Minibinder design against a DUF2383 domain-containing protein

The target was a DUF2383 domain-containing protein from Lewinellaceae.

Target sequence: MKTPYEIRPEGTDTTLSQIAMEHQQSAGYYRDISSAIRSADDTAANFFDSLAAYHEEMLQKINGILEDISGGVHTPSRSSETELKRQEAQLNRALQAKNVVELASLAHQNEEGISNSYEHALANTNLLDFAEEILHAQHQEILVWVNRADRYKTVPQDRNEHYD

Starting minibinder: MSPEDRKELRWRLIAALQAREAFERLEEAGSPSDQIQKAAEYFAKKQRKVADFIEEIAEEEAEEEEEES

Backbone model:
Amino acid sequence: MKTPYEIRPEGTDTTLSQIAMEHQQSAGYYRDISSAIRSADDTAANFFDSLAAYHEEMLQKINGILEDISGGVHTPSRSSETELKRQEAQLNRALQAKNVVELASLAHQNEEGISNSYEHALANTNLLDFAEEILHAQHQEILVWVNRADRYKTVPQDRNEHYD
Amino acid sequence: MSPEDRKELRWRLIAALQAREAFERLEEAGSPSDQIQKAAEYFAKKQRKVADFIEEIAEEEAEEEEEES
Repeated sequence: MKTPYEIRPEGTDTTLSQIAMEHQQSAGYYRDISSAIRSADDTAANFFDSLAAYHEEMLQKINGILEDISGGVHTPSRSSETELKRQEAQLNRALQAKNVVELASLAHQNEEGISNSYEHALANTNLLDFAEEILHAQHQEILVWVNRADRYKTVPQDRNEHYD
Repeated sequence: MSPEDRKELRWRLIAALQAREAFERLEEAGSPSDQIQKAAEYFAKKQRKVADFIEEIAEEEAEEEEEES
């Protein structure tokens, strides 16, 4: 008996779609933060634009995998009403930040959350081999941003500006 | 080479390229050395998987030619 091609695409599809949604939401979140702070702190705004661009790149890669799984057709997931409310609350909290250190802390927390989503997916999902391998590489790469956000929290206070 | 083999090779190539990119970005960022080393080892493993599959395809094609003779 042999069925080496029996694959459970629903598990891979669901997991990849959830991670794609997190990247899409994070890209929008960081773009909105960047726009809001640019006039007050151009350097911080550039950091958040770079972080958003990273998430846009990861989103494109995951959508490519989803297209391969579906034979060339993939419809992006839509955020639910609950997810939209959560996104709005998250952004409102970030826009109330008083300085770049507080914003960096929120970014670090968000990136750790996404890193944890990768860990959970890799540990608990029956993924197609190539999807697992690509997520493993992406998980390694997200550590760059976890580390950068963590280090950004320790920037000397003479660079802190109030955003009021 | 079969359509399935072409798809598998493409996937292995994509995995190797993404592993390389992760390693390079960790290195360029000055990440902790254990993170860089793990990414380097993972990239090397993915490169080996590409090479192994190419050898596997070549062996299968040689066997098919012998059976047809």

All structures and effects on binding described here were computed, and none was measured.

Step 1. The starting design, as the first incumbent, received Gln18Trp and Ala29Val in helix 1. Gln18 had rested against target Lys61 and Ile134, and Ala29 against target Val144. The modelled interface deteriorated sharply, and the binder could no longer be placed reliably. Either larger side chain may have crowded the target.

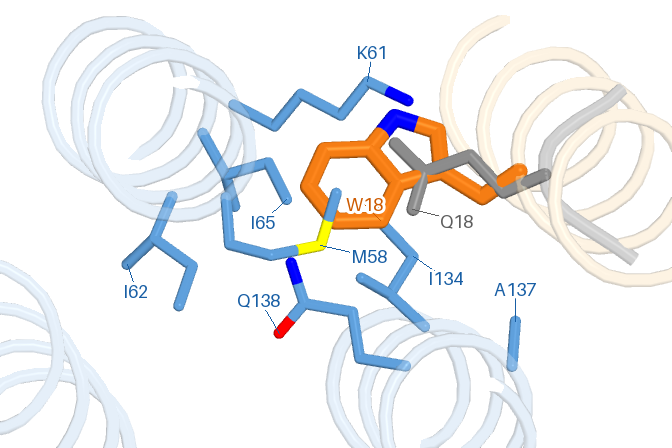
Gln18Trp near target Lys61, Ile134 and Ala137, with the old side chain in gray, the new one in orange and target residues in blue. Only one of the repeated predictions is pictured each time, with dashes for its possible hydrogen bonds; the description keeps to bonds found in a majority of the models.

Step 2. Arg10Lys was paired with Ala29Gly. Binder Arg10 had formed a salt bridge with target Asp68, while Ala29 had touched target Val144. A large deterioration followed, leaving no dependable model of the complex. Lysine keeps the charge but has less reach than arginine, and glycine gives up a methyl group and tends to loosen helices, so either could have contributed.

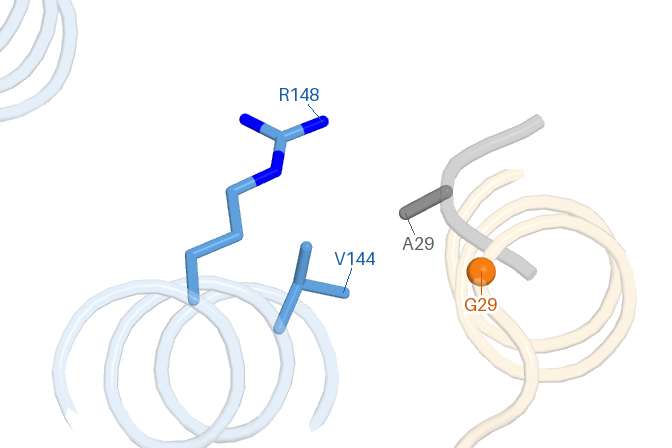
Ala29Gly beside target Val144 and Arg148.

Step 3. Helix 2 received Tyr42Leu and Lys46Glu. Tyr42 had lain against target His136 and hydrogen-bonded to the backbone of target Glu133, while Lys46 had packed against that glutamate and paired with its charge. The modelled interface deteriorated greatly, and the binding arrangement became uncertain. Loss of the aromatic ring and a new negative charge beside Glu133 were both plausible causes.

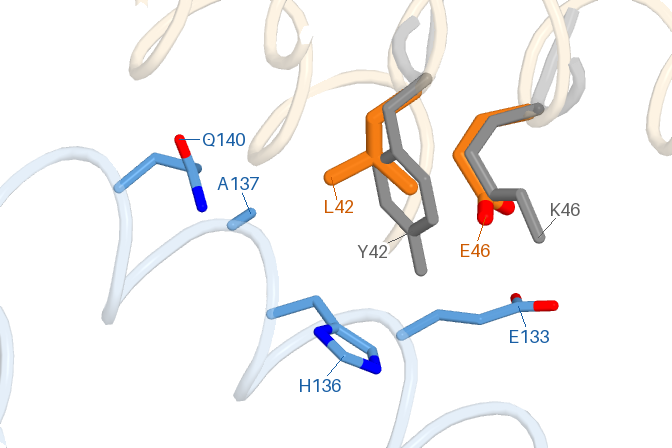
Tyr42Leu and Lys46Glu with target Glu133 and His136.

Step 4. Gln18Met changed the binder residue lying against target Lys61 and Ile134, and Glu41Gln changed a helix 2 residue with no lasting target contact. This pair made the modelled interface much worse, with no trustworthy placement. Losing the polar amide beside Lys61 seemed the likelier cause, although the mutations were not separated.

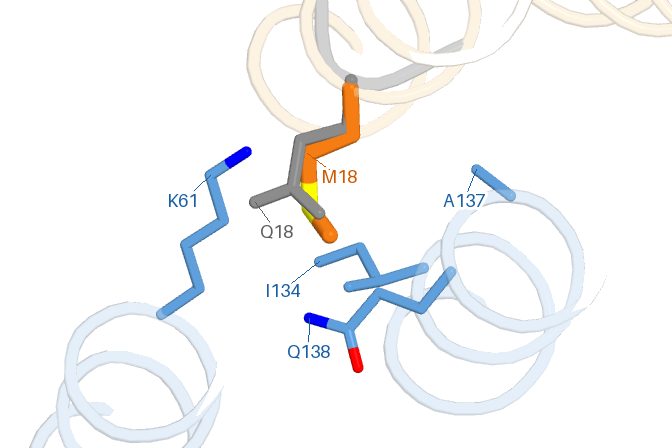
Gln18Met, overlaid on the incumbent's pose, near target Lys61 and Ile134.

Step 5. The mutations were Arg10Ser, at the salt bridge to target Asp68, and Ala39Gln, where helix 2 had grazed target Gln140. The modelled interface deteriorated severely, and no convincing complex emerged. Serine cannot form a salt bridge, which may explain the result, but glutamine may also have been too large for its site.

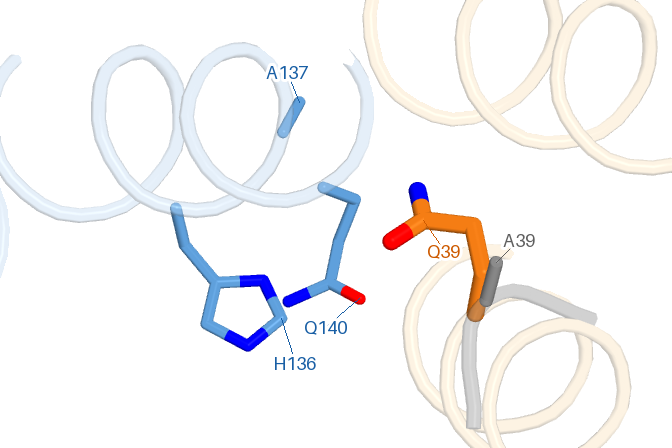
Ala39Gln near target His136, Ala137 and Gln140.

Step 6. Ala15Glu and Ala22Lys were made in helix 1. Ala15 had lightly touched target Glu133 and Ile134, and Ala22 had sat against target Ala137 and Glu141. The deterioration was large, and the binder's modelled position became unreliable. Long, charged side chains may have fitted poorly where the helices ran close, and binder Glu15 could have repelled target Glu133.

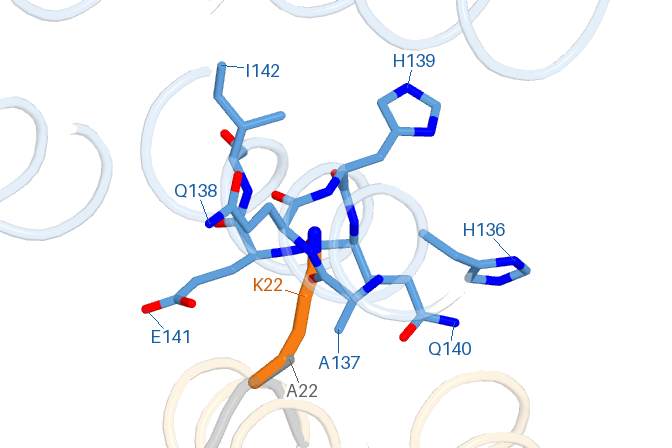
Ala22Lys, overlaid on the incumbent's pose, near target Ala137, Gln140 and Glu141.

Step 7. This step combined Trp11Arg in helix 1 with Tyr42Phe in helix 2. Trp11 had leaned on target Phe130, and Tyr42 had met target His136 and the backbone of Glu133. The modelled interface deteriorated steeply, leaving the new contacts unknown. The variant lacked both the indole ring and the hydrogen-bonding hydroxyl, and either loss could have mattered.

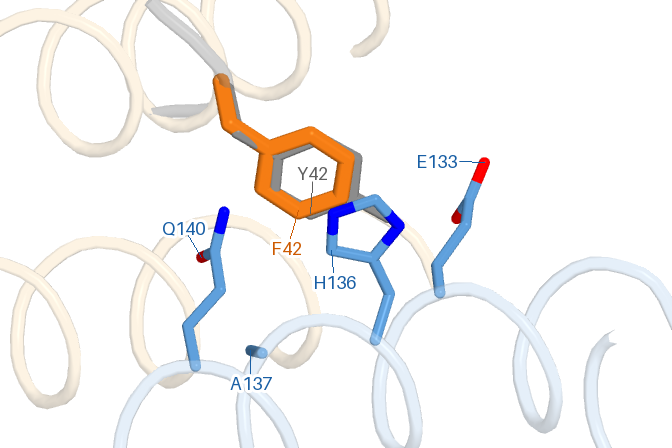
Tyr42Phe, overlaid on the incumbent's pose, beside target Glu133 and His136.

Step 8. Trp11Arg was tried alone, replacing the ring that lay against target Phe130. It was enough to make the modelled interface deteriorate badly, with no credible placement. The starting design apparently depended on this aromatic packing, and the mutation could have accounted for step 7 without any harm from Tyr42Phe.

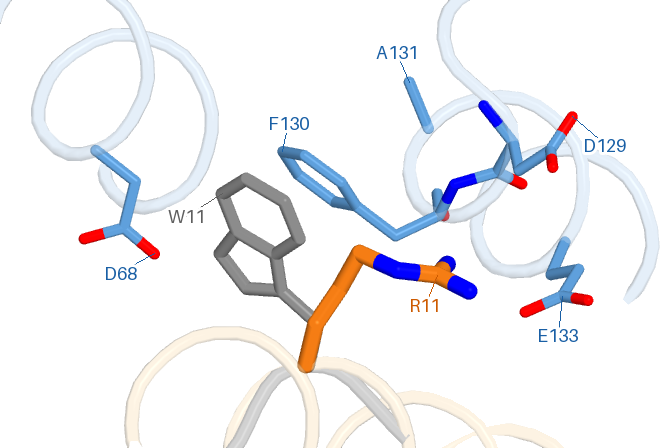
Trp11Arg, overlaid on the incumbent's pose, near target Asp68 and Phe130.

Step 9. Glu21Ala removed a helix 1 carboxylate that had formed a salt bridge with target Lys61 while sitting near the similarly charged target Glu57. The modelled interface deteriorated greatly, and the complex was poorly defined. The attraction to Lys61 may have been worth more than any relief from repulsion.

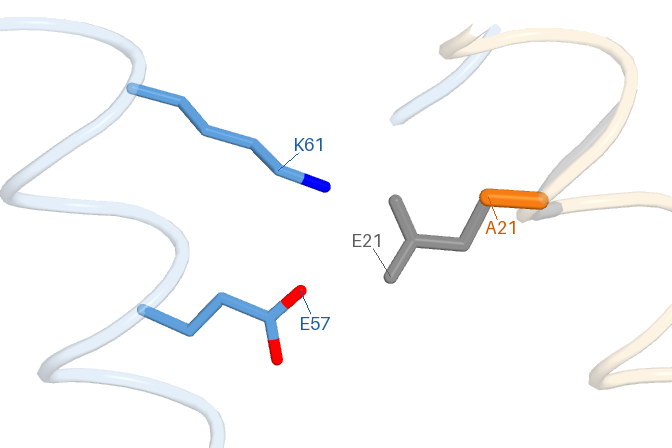
Glu21Ala, overlaid on the incumbent's pose, with target Glu57 and Lys61.

Step 10. Ser31Met, in the loop between the binder's helices, came with Lys38Glu in helix 2. Ser31 had only brushed target Val144 and Asn147, as Lys38 had target Gln140. The modelled interface improved, and this variant became the incumbent. Met31 settled against target Leu143, Val144 and Asn147, while Glu38 remained marginal. Binder Gln35 lost its contacts with Leu143 and Asn147, and the backbone of binder Ala29 gained a hydrogen bond to target Arg151. Covering the hydrophobic patch with methionine was a likely benefit, though neither mutation was tested alone.

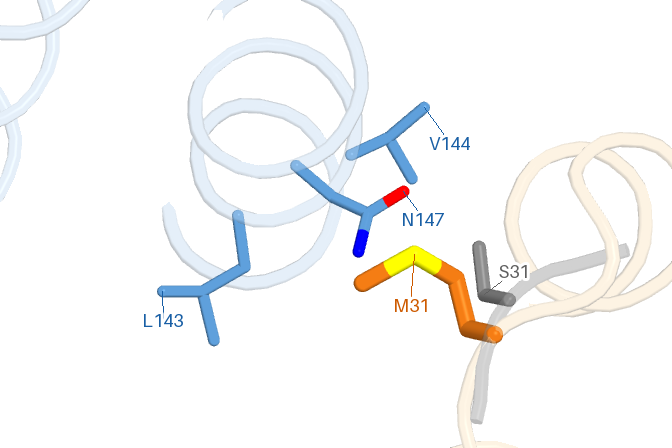
Ser31Met with target Leu143, Val144 and Asn147.

Step 11. Trp11Arg was applied to the new incumbent, in which Trp11 had rested on target Asp68 and Phe130. The result was a sharp deterioration of the modelled interface, with no reliable arrangement of the chains. The mutations from step 10 apparently could not make up for the missing ring.

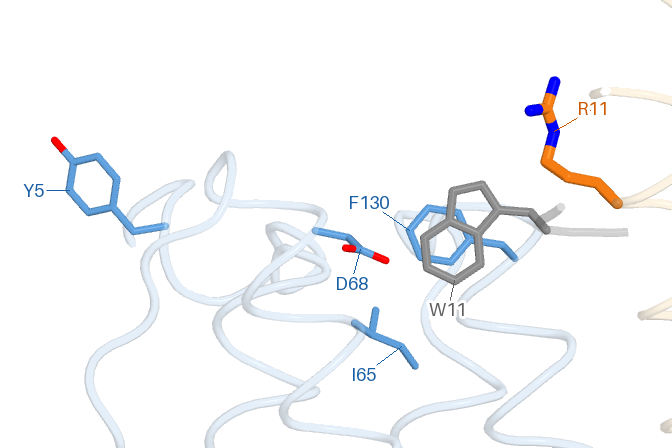
Trp11Arg among target Tyr5, Ile65, Asp68 and Phe130.

Step 12. Lys7Arg altered a residue early in helix 1 that had made only glancing contact with target Asp68. The modelled interface improved, and the mutation was carried forward. Arg7 itself had no persistent partner, although binder Gln18 gained a hydrogen bond to target Lys61 some distance away. The contacts did not clearly explain the gain.

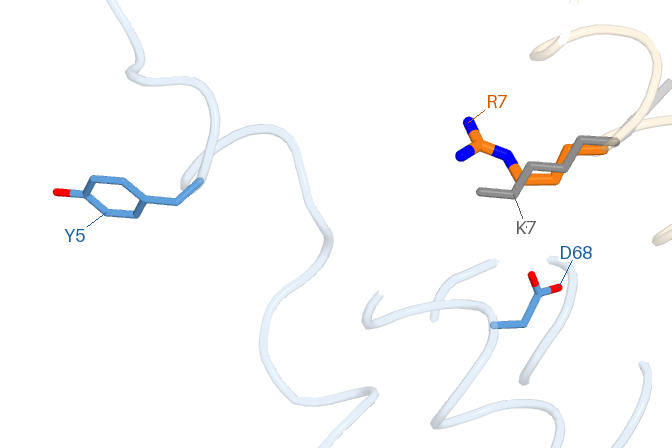
Lys7Arg near target Tyr5 and Asp68.

Step 13. Helix 1 received Ala19Val and Ala29Leu. Ala19 had skimmed target Ala137, while Ala29 had touched target Val144 and hydrogen-bonded through its backbone to target Arg151. The modelled interface deteriorated markedly. Leu29 reached target Val144 and Trp145, and Val19 grazed target Glu133 and Ala137, but the binder shifted. Its Trp11 and Ala15 gained packing, whereas its Ile14 left target Phe130, and the hydrogen bonds to target Lys61 and Arg151 disappeared. The added bulk probably pushed the helix out of position.

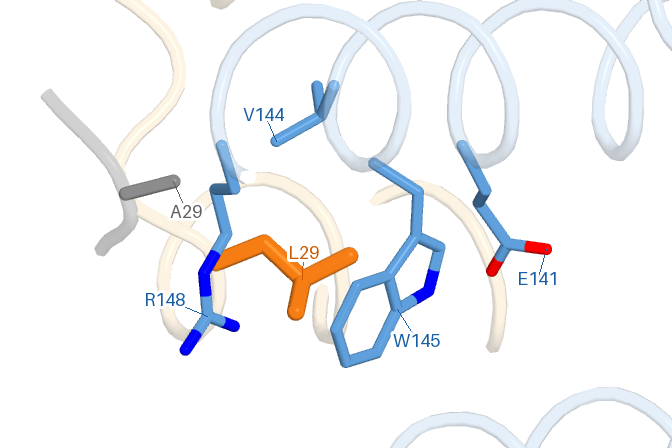
Ala29Leu near target Val144, Trp145 and Arg148.

Step 14. Gln18Glu and Lys49Glu were introduced together. Gln18 had packed against target Lys61 and Ile134, with a hydrogen bond to the lysine, and Lys49 in helix 2 had formed a salt bridge with target Glu133. The modelled interface became far worse. Glu18 kept the packing and formed a salt bridge with Lys61 but lay near target Glu141, while Glu49 faced Glu133. Repulsion from this acidic surface probably outweighed the new attraction.

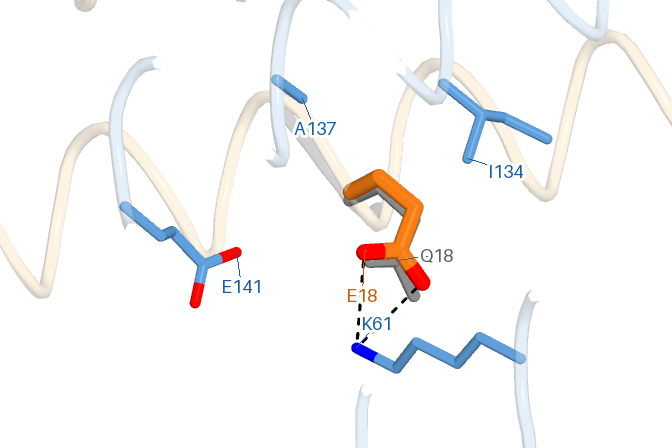
Gln18Glu with target Lys61, Ile134 and Glu141.

Step 15. Leu26Met changed a helix 1 residue resting on target Gln140 and Val144, and Lys49Leu replaced a salt-bridge partner of target Glu133. A large deterioration of the modelled interface resulted. Met26 kept the old contacts and added target Leu143, but Leu49 hardly reached Glu133. Binder Arg7 and Trp11 gained contacts, while Ile14 lost its packing on target Phe130 and Gln18 its hydrogen bond to target Lys61. The missing Lys49 salt bridge, shared with step 14, was a plausible but unisolated cause.

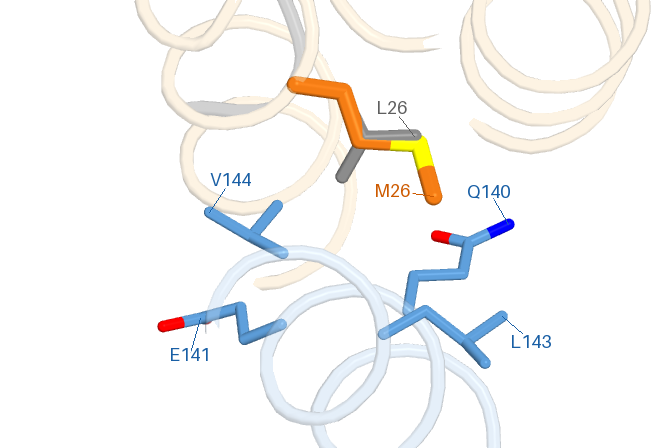
Leu26Met beside target Gln140, Leu143 and Val144.

Step 16. Trp11Arg was combined with Lys46Met. Trp11 had lain against target Asp68 and Phe130, hydrogen-bonding to the aspartate, and Lys46 had made packing contact and a salt bridge with target Glu133. The modelled interface improved, and both mutations entered the incumbent. Arg11 still rested on Phe130 and formed salt bridges with target Glu6 and Asp68. Binder Arg7 paired with the same acids and hydrogen-bonded to the backbone of Asp68, while Met46 kept the packing on Glu133. Since Trp11Arg alone had been harmful in steps 8 and 11, it probably needed Arg7, Met46 or both.

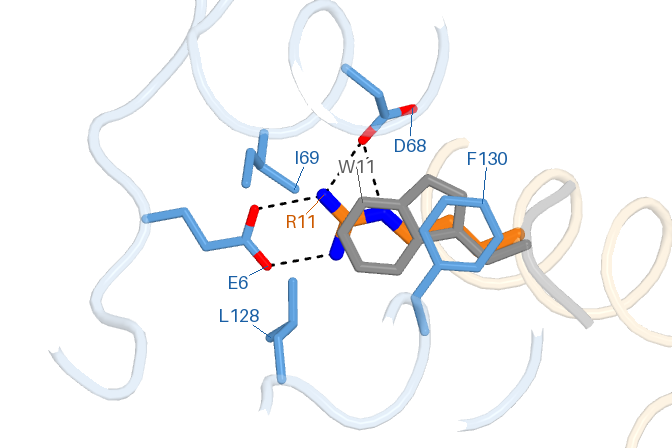
Trp11Arg with target Glu6, Asp68 and Phe130.

Step 17. Ala15Val and Ala22Val enlarged helix 1 residues, the first of which had touched target Glu133 and the second target Ala137 and Glu141. The modelled interface held roughly level, and the incumbent was retained. Val15 added contact with target Phe130 and Ile134, and Val22 with target Gln140. Binder Tyr42 regained its hydrogen bond to the backbone of Glu133, but binder Gln18 traded target Lys61 for Ala137. Gains and losses may have cancelled.

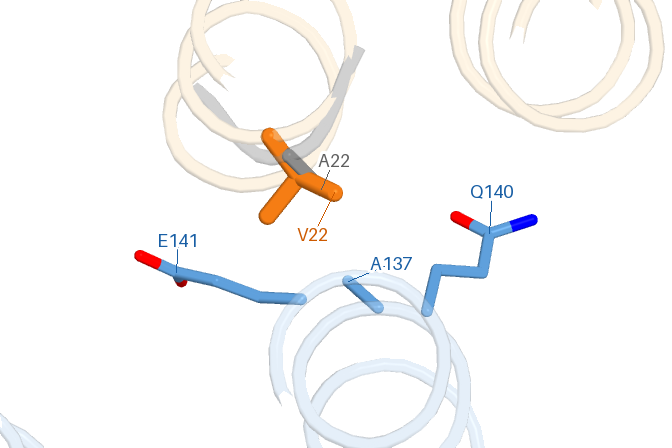
Ala22Val beside target Ala137, Gln140 and Glu141.

The best design came from step 16 and carried Lys7Arg, Trp11Arg, Ser31Met, Lys38Glu and Lys46Met. Its interface was modelled with confidence and was greatly improved over the start.

Final minibinder: MSPEDRRELRRRLIAALQAREAFERLEEAGMPSDQIQEAAEYFAKMQRKVADFIEEIAEEEAEEEEEES

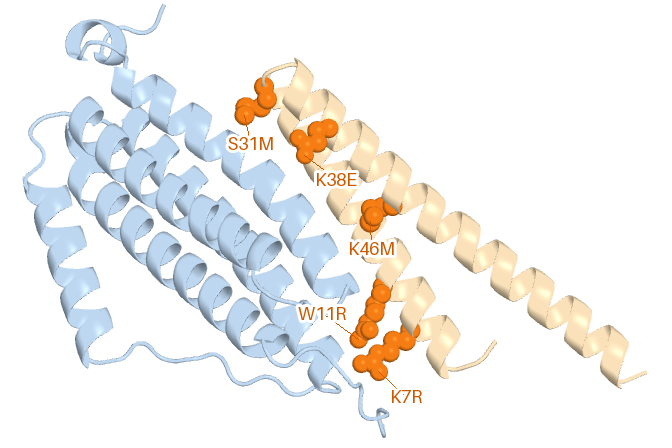
The final complex, with the target in pale blue, the binder in pale orange and the side chains that differ from the start as orange spheres.

The predictions favored a binder with arginines at positions 7, 10 and 11, facing the acidic site formed by target Glu6 and Asp68. Arginine at 11 was favored only alongside Arg7 and Met46, and tryptophan was preferred in the earlier designs. Along helix 1, Ile14 covered target Phe130, polar Gln18 and acidic Glu21 engaged target Lys61, and Arg25 paired with target Glu57 and Glu141. Hydrophobic Leu26, Ala29 and Met31 covered the patch around target Val144. In helix 2, the favored set was aromatic Tyr42 against target His136, with Met46 and positively charged Lys49 at target Glu133.

The predictions disfavored removing binder Glu21. They also went against variants that placed acids near target Glu133 or replaced binder Arg10, Gln18, Ala29, Tyr42 or Lys49, although that evidence came from paired mutations. Small side chains suited binder positions 15 and 22, where valines were tolerated and a long, charged pair was not.